User: The target is a bacterial MarR family transcriptional regulator: MDATKRQITKIAREVNKLTLHTMRESGIGTGEFDLIHLVRHEPGISQKEISCRLNMDKGAVARRVASLEQKGYLIRRGNPADGRSQLLYATDKADTLKNSKASVEAAFYEWLIEELPEQEKADFLQILELLYLRSKTESRNGFPHVTKRLKDEGGRAEHPGPETLSGGEED
The starting minibinder is: MTIEELEKQAKNINQQFGDQVAQLYEEFEDKLGLNKEKGLGPEADQAALQAYQSDLEEVYEDYLEDFQMLRAEFIRSQ

In silico complex, binder last:
Amino acid sequence: MDATKRQITKIAREVNKLTLHTMRESGIGTGEFDLIHLVRHEPGISQKEISCRLNMDKGAVARRVASLEQKGYLIRRGNPADGRSQLLYATDKADTLKNSKASVEAAFYEWLIEELPEQEKADFLQILELLYLRSKTESRNGFPHVTKRLKDEGGRAEHPGPETLSGGEED
Amino acid sequence: MTIEELEKQAKNINQQFGDQVAQLYEEFEDKLGLNKEKGLGPEADQAALQAYQSDLEEVYEDYLEDFQMLRAEFIRSQ
């Protein structure tokens, strides 16, 4: 039984509901939101650059740029250095979308923990950082401990051979 | 909890579910577009479909859980 009851995952899902709520209130989809946020951060960016930066195919970029332009969130200007490309700029209307996904998430988590007694908040944040750093170390090393645990669990259910008796390494 | 509060929360739960499904579908379409652009074979499209189905199942379970919690809260308040 997972003692966390998947609650870290589930809380992150609640945060995503908030992000989607703000996007729906603004009348744009998530791909459009990512795109206009990038343009606001990097005025004059080209569609090709957007495709690379967001790992988004050219058709999707073109469709979303056209949609955002039609909605009044961005404009195009000719590129004097390359007549085949266009430079993209956010309009003043895009200021209604100024909150990044990160800033929306920060607002949610700040609200979520603000009612905790000060010592409990400090303890939670300290534990959270410890867990974060342990997770990063595990992933940088290729998940050696978690994958071994998964093989041990699968081996117990599936494989009664001598290798399962030699300390839990299944493969 | 009043009937008006129940109706408002049920509406919010439904809307949040719709938002999440739309996001997942958009991500699925984007993966298909990238696969086509990169010339990837049907195994990549099958993986994208499997990921979409798996994520949709989790969102649906969360949706049912939200309503179970809402129902319990309403009954408790009567």
């Amino acid at each position: 039984m997972d003692a966390t009851k998947r609650q870290i995952t589930k809380i992150a899902r609640e945060v995503n509901k908030l992000t989607l709520h703000t996007m729906r209130e603004s009348g744009i989809g998530t791909g459009e939101f990512d795109l206009i946020h990038l343009v606001r951060h990097e005025p004059g960016i080209s569609q090709k650059e957007i495709s690379c930066r967001l790992n988004m195919d050219k058709g999707a970029v073109a469709r979303r740029v056209a949609s955002l332009e039609q909605k009044g969130y961005l404009i195009r200007r000719g590129n004097p250095a390359d007549g085949r490309s266009q430079l993209l700029y956010a309009t003043d209307k895009a200021d209604t979308l100024k909150n990044s996904k990160a800033s929306v998430e920060a607002a949610f988590y700040e609200w979520l923990i603000e009612e905790l007694p000060e010592q409990e908040k400090a303890d939670f944040l300290q534990i959270l950082e410890l867990l974060y750093l342990r997770s990063k170390t595990e992933s940088r090393n290729g998940f050696p401990h978690v994958t071994k645990r998964l093989k041990d669990e699968g081996g117990r259910a599936e494989h009664p051979g001598p290798e399962t008796l030699s300390g839990g390494e299944e493969d | 909890m009043t009937i008006e509060e129940l109706e408002k929360q049920a509406k919010n739960i439904n809307q949040q579910f719709g938002d999440q499904v739309a996001q997942l579908y958009e991500e699925f379409e984007d993966k298909l577009g990238l696969n086509k652009e990169k010339g990837l074979g049907p195994e990549a499209d099958q993986a994208a479909l499997q990921a979409y189905q798996s994520d949709l199942e989790e969102v649906y379970e969360d949706y049912l859980e939200d309503f179970q919690m809402l129902r319990a809260e309403f009954i408790r308040s009567q």
Where do they meet?

Expert: Two binder helices face a largely basic, helical surface. The first runs past the target's Lys17, Leu20, Arg24, Thr30, Asp57 and Arg64, and the second faces Arg6, Lys10, Arg13 and Lys17. All structures and binding effects here come from computation, not experiment.

User: Each step mutates the reference, the best binder so far. What about glutamine in place of both Glu58 and Glu65? Glu58 forms salt bridges with the target's Arg6 and Arg13, and Glu65 with Lys10.

Expert: This is predicted to weaken binding greatly, leaving no reliable pose. Glutamine keeps the size but lacks the charge, so lost salt bridges are the likely cause. The start remains the reference.

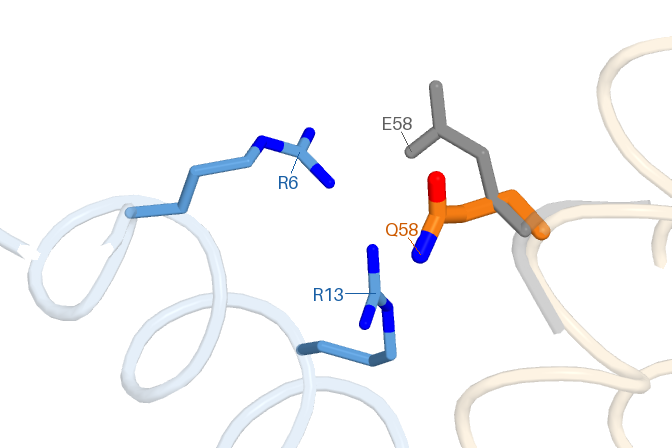
Glutamine in place of Glu58, overlaid on the earlier pose near Arg6 and Arg13, with the old side chain gray, the new one orange and target residues blue. In every panel, a dashed line is a polar contact in that particular model; the discussion ignores those that don't recur across predictions.

User: Next come tryptophan in place of Gln16 and Asp19, and tyrosine in place of Glu58. Gln16 rests against the target's Lys17, while Asp19 touches Leu20 and pairs with Arg24.

Expert: The design is far less likely to bind, by the model, and is dropped. Its placement is uncertain, but trading two paired acids for bulky rings plausibly suits this basic surface poorly.

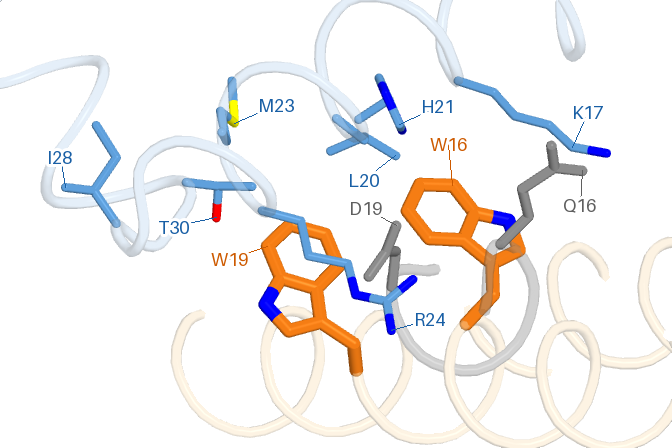
Tryptophan in place of Asp19 and Gln16, with target residues including Lys17, Leu20 and Arg24.

User: And glutamate in place of Gln15, tryptophan in place of Asp19 and histidine in place of Gln23? Gln15 lies against the target's Arg24, and Gln23 touches Leu20 and hydrogen-bonds to Asn16.

Expert: The modelled interaction gets weaker, so the reference stands. Glu15 finds no lasting partner, Trp19 touches Leu20 and Arg24 without a salt bridge, and His23 bonds to Thr30 instead of Asn16. The binder's Gln16 also loses Lys17, and its Asp62 loses Arg13. These losses probably outweigh the new bond.

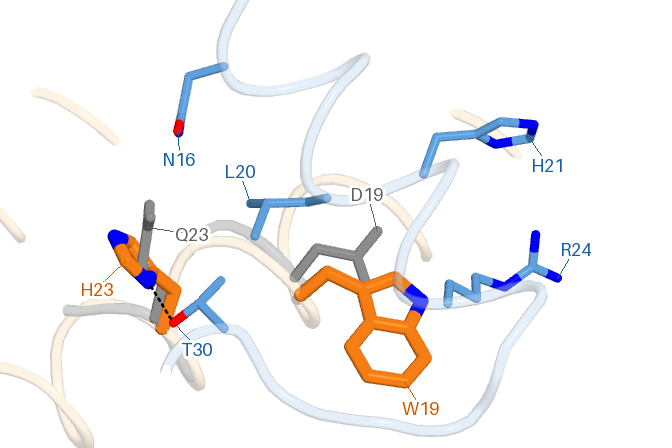
Tryptophan in place of Asp19 and histidine in place of Gln23, near target Asn16, Leu20, Arg24 and Thr30.

User: What about glutamate in place of Asp19, Arg24's partner, with arginine in place of Glu37? Glu37 touches the target's Asp57 and hydrogen-bonds to the backbone of Lys58.

Expert: The modelled interface deteriorates sharply, with no dependable pose, and neither mutation is kept. The longer acid may fit badly, or arginine may disturb the backbone bond; this step cannot separate them.

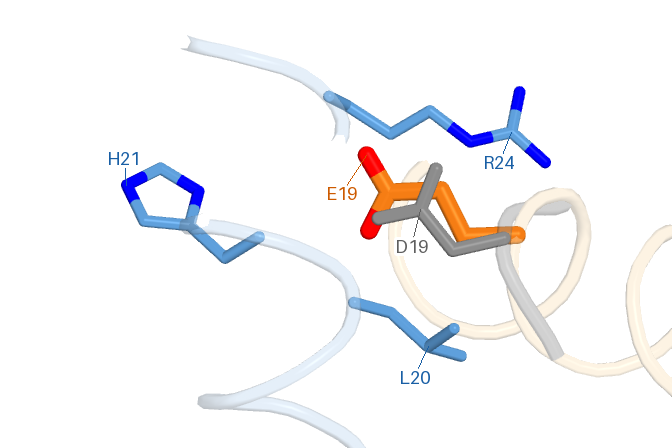
Glutamate in place of Asp19, beside target Leu20, His21 and Arg24.

User: Suppose we put valine in place of Gln20, glutamate in place of Asp30 and glutamine in place of Glu65. They currently meet the target's Lys17, Arg64 and Lys10 respectively, the last two through salt bridges.

Expert: The set is predicted to be very harmful and is discarded. No convincing pose emerges. Neutralizing Glu65 is a suspect shared with the first step, though either other mutation could contribute.

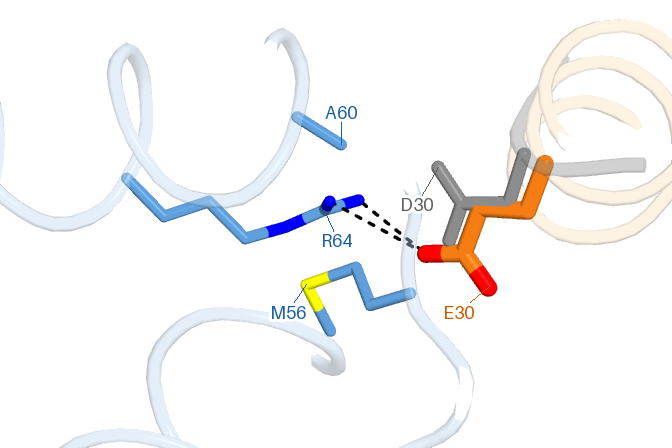
Glutamate in place of Asp30, with target Met56, Ala60 and Arg64.

User: How about phenylalanine in place of Leu6, and glutamine in place of Glu37 and Glu57? Only Glu37 has steady target contacts, at Asp57 and Lys58.

Expert: This is predicted to strengthen binding, and all three enter the reference. Gln37 keeps both contacts, while Phe6 and Gln57 make none. An amide can accept the backbone hydrogen bond without putting negative charge beside Asp57, which may help, although that mutation is not isolated.

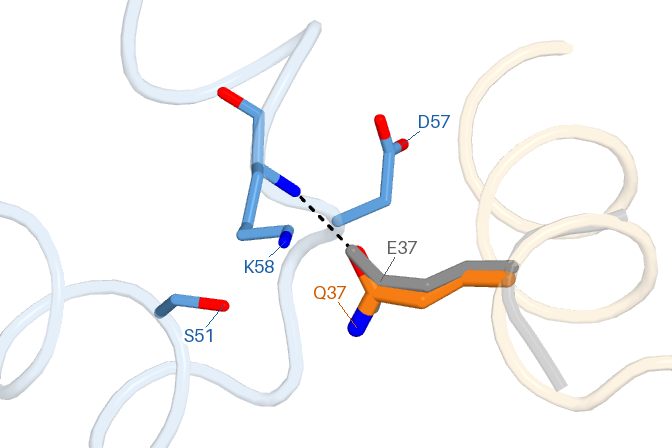
Glutamine in place of Glu37, near target Ser51, Asp57 and Lys58.

User: Then tyrosine in place of Phe17 and serine in place of Gln50, neither in steady contact with the target?

Expert: The modelled interaction stays about the same, and the reference is unchanged. The new side chains also stay off the target, which probably explains it.

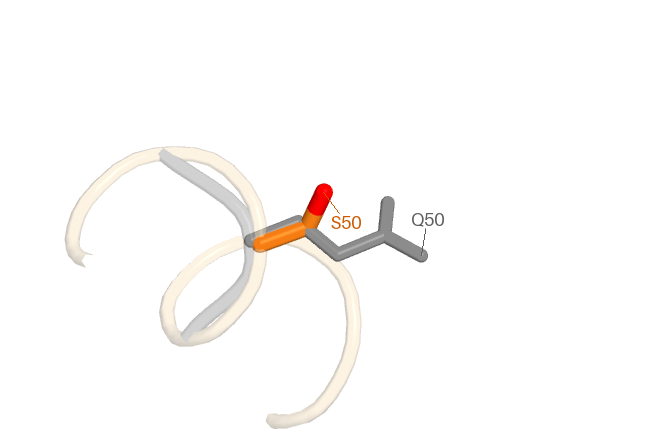
Serine in place of Gln50, with no target residue near enough to draw.

User: What of lysine in place of both Tyr25, in the first helix, and Leu40, in the loop? Neither has a regular target partner.

Expert: The modelled interface improves, and both are carried forward. The lysines make no lasting contact, but the binder's Glu26 gains a hydrogen bond to the backbone of the target's Thr30, and the binder's Asp30 no longer crowds the like-charged Asp57. The effect seems indirect, perhaps a small shift in seating.

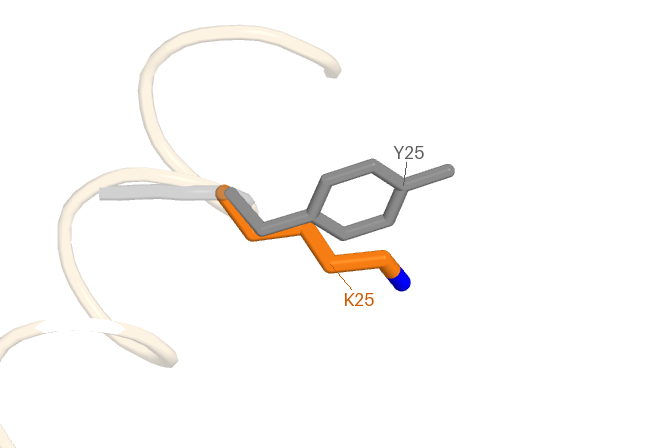
Lysine in place of Tyr25, with no target residue close enough to show.

User: Now take tyrosine in place of Gln15, and histidine in place of Gln23 and Glu58. The originals contact the target's Arg24, Asn16 and Leu20, and Arg6 and Arg13, respectively.

Expert: Binding is predicted to weaken substantially, so none is retained. Tyr15 only grazes Arg24, His23 again swaps Asn16 for Thr30, and His58 merely brushes Arg13, against which the binder's Asp62 stops packing. Mostly neutral histidine is probably a poor substitute for an acid bridging two arginines.

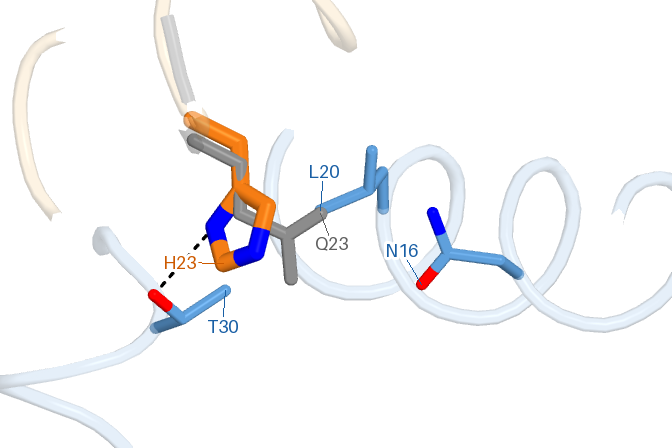
Histidine in place of Gln23, with target Asn16, Leu20 and Thr30.

User: And tyrosine in place of Phe28, glycine in place of Asp55 and lysine in place of Ile75? None steadily touches the target.

Expert: The design is more likely to bind, by the model, and becomes the reference. The new residues remain out of contact, and the binder's Asp62 loses its packing against the target's Arg13. The contacts do not explain this gain.

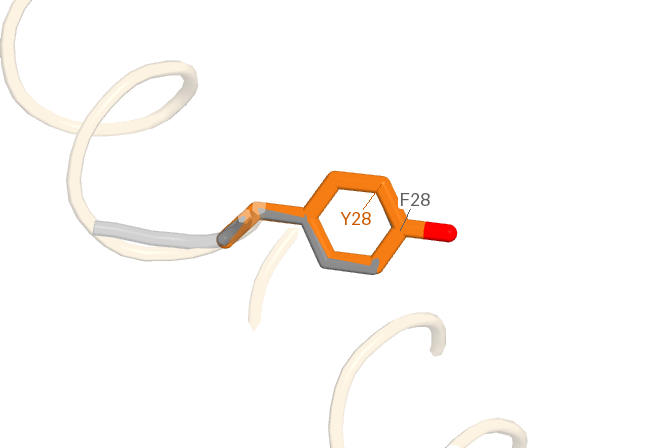
Tyrosine in place of Phe28, with no target residue within drawing range.

User: What about glutamine in place of Lys8 and leucine in place of Met69, both off the interface?

Expert: The pair is predicted to be harmless but offers no clear gain, and is not adopted. Neither engages the target. The binder's Glu26 stops packing against the target's Arg64 but keeps the salt bridge, which may be what counts.

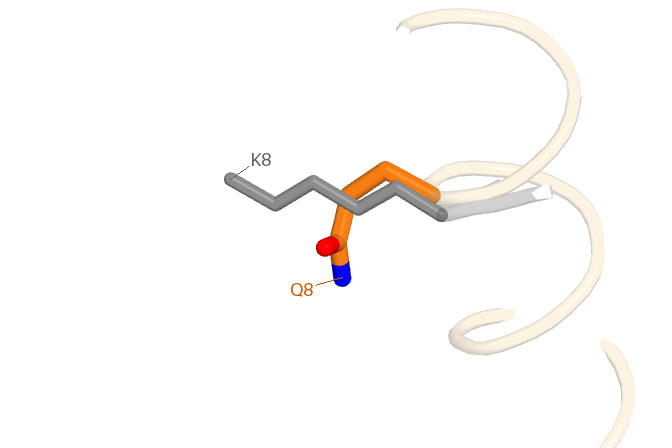
Glutamine in place of Lys8, with no target residue nearby to draw.

User: Consider tryptophan in place of Gln16, leucine in place of Lys25 and arginine in place of Lys36. Only Gln16 has a steady target partner, Lys17.

Expert: The modelled interaction gets weaker, and the reference holds. Trp16 reaches both Lys17 and His21, while the others make no lasting contact. The added contact does not explain the decline; the ring may suit this polar spot poorly, or losing Lys25 may matter.

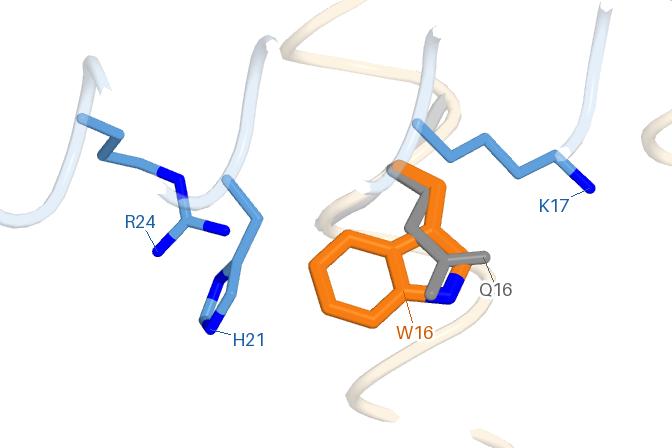
Tryptophan in place of Gln16, with the old binder overlaid on the new pose, near target Lys17, His21 and Arg24.

User: How about lysine in place of Glu7, glutamine in place of Lys8 and glutamate in place of Gln68? None holds a target contact.

Expert: Predicted binding hardly changes, so the reference stays. The replacements find no steady partners either, and the binder's net charge is the same.

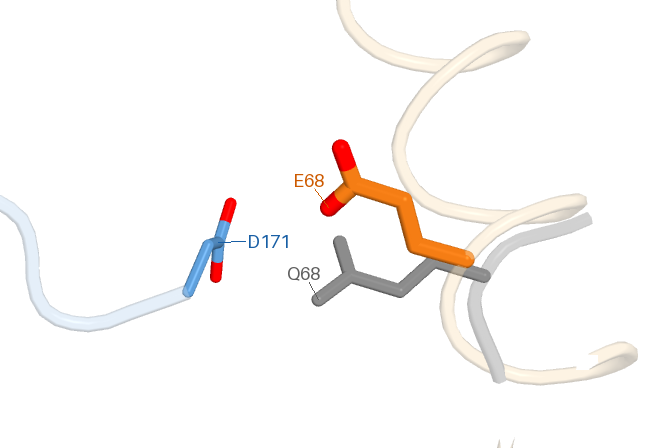
Glutamate in place of Gln68, with target Asp171.

User: And asparagine in place of Gln15 and Asp19, with leucine in place of Glu26? The first two meet the target's Arg24. Glu26 hydrogen-bonds to Thr30 and the Gly31 backbone, and pairs with Arg64.

Expert: The modelled interface deteriorates markedly, and the set is dropped. Asn15 scarcely reaches Arg24, Asn19 offers it a hydrogen bond instead of a salt bridge, and Leu26 only skims Gly31 and Arg64. The binder's Gln23 switches from Asn16 to Thr30, and its Asp62 regains Arg13, apparently too little to replace two acidic anchors.

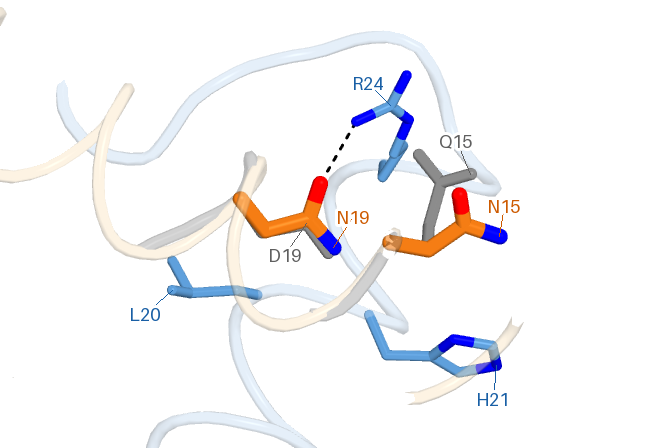
Asparagine in place of Asp19 and Gln15, beside target Leu20, His21 and Arg24.

User: What about phenylalanine in place of Gln16, valine in place of Asp19 and arginine in place of Gly33? Gln16 meets the target's Lys17, Asp19 meets Leu20 and Arg24, and Gly33 just brushes Asp57.

Expert: These are predicted to be very harmful together and are not kept. Phe16 touches Lys17 and His21, and Val19 keeps the packing without the salt bridge. Arg33 pairs with Asp57 but sits near the target's Arg63, a likely repulsion. The binder's Gln15, Gln23 and Glu26 each lose a contact too, suggesting a disturbed first helix.

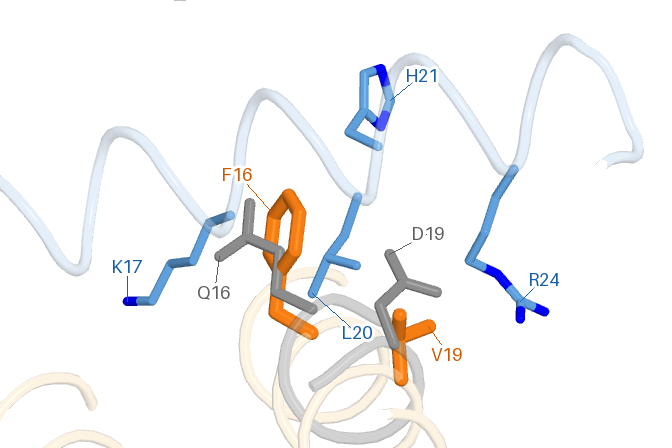
Valine in place of Asp19 and phenylalanine in place of Gln16, near target Lys17, Leu20, His21 and Arg24.

User: Which design is best overall?

Expert: The reference carrying Phe6, Lys25, Tyr28, Gln37, Lys40, Gly55, Gln57 and Lys75 is far more likely to bind than the start, by the model, and has a confidently predicted interface: MTIEEFEKQAKNINQQFGDQVAQLKEEYEDKLGLNKQKGKGPEADQAALQAYQSGLQEVYEDYLEDFQMLRAEFKRSQ

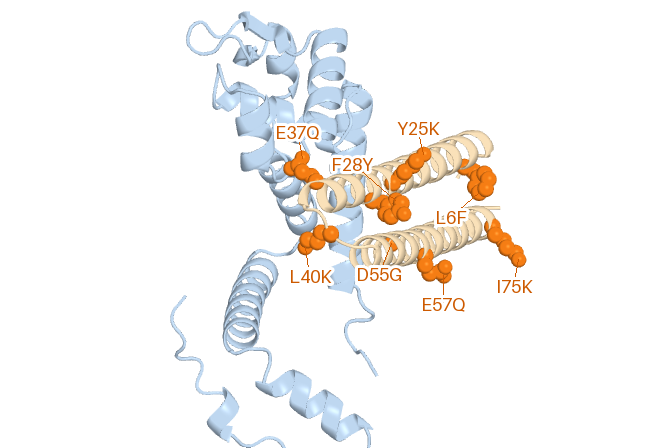
The final complex, with the target pale blue, the binder pale orange and side chains that differ from the start as orange spheres.

User: So what does this target want from a binder?

Expert: The predictions favor acids facing its basic residues: the binder's Asp19 at Arg24, Glu26 and Asp30 at Arg64, Glu58 at Arg6 and Arg13, Glu65 at Lys10, and Asp62 and Asp66 at Lys17. They also favor retaining the binder's glutamines at 15, 16, 20 and 23 and its Leu34, with neutral Gln37 beside the target's Asp57.

Avoid neutralizing the paired acids or putting aromatic rings in place of the contacting glutamines. Every set replacing Asp19 or Glu58 is predicted to weaken binding, even one with glutamate at 19. Positions off the interface leave more freedom and hold seven of the eight retained mutations. Because mutations always come in groups, each position's role remains an inference.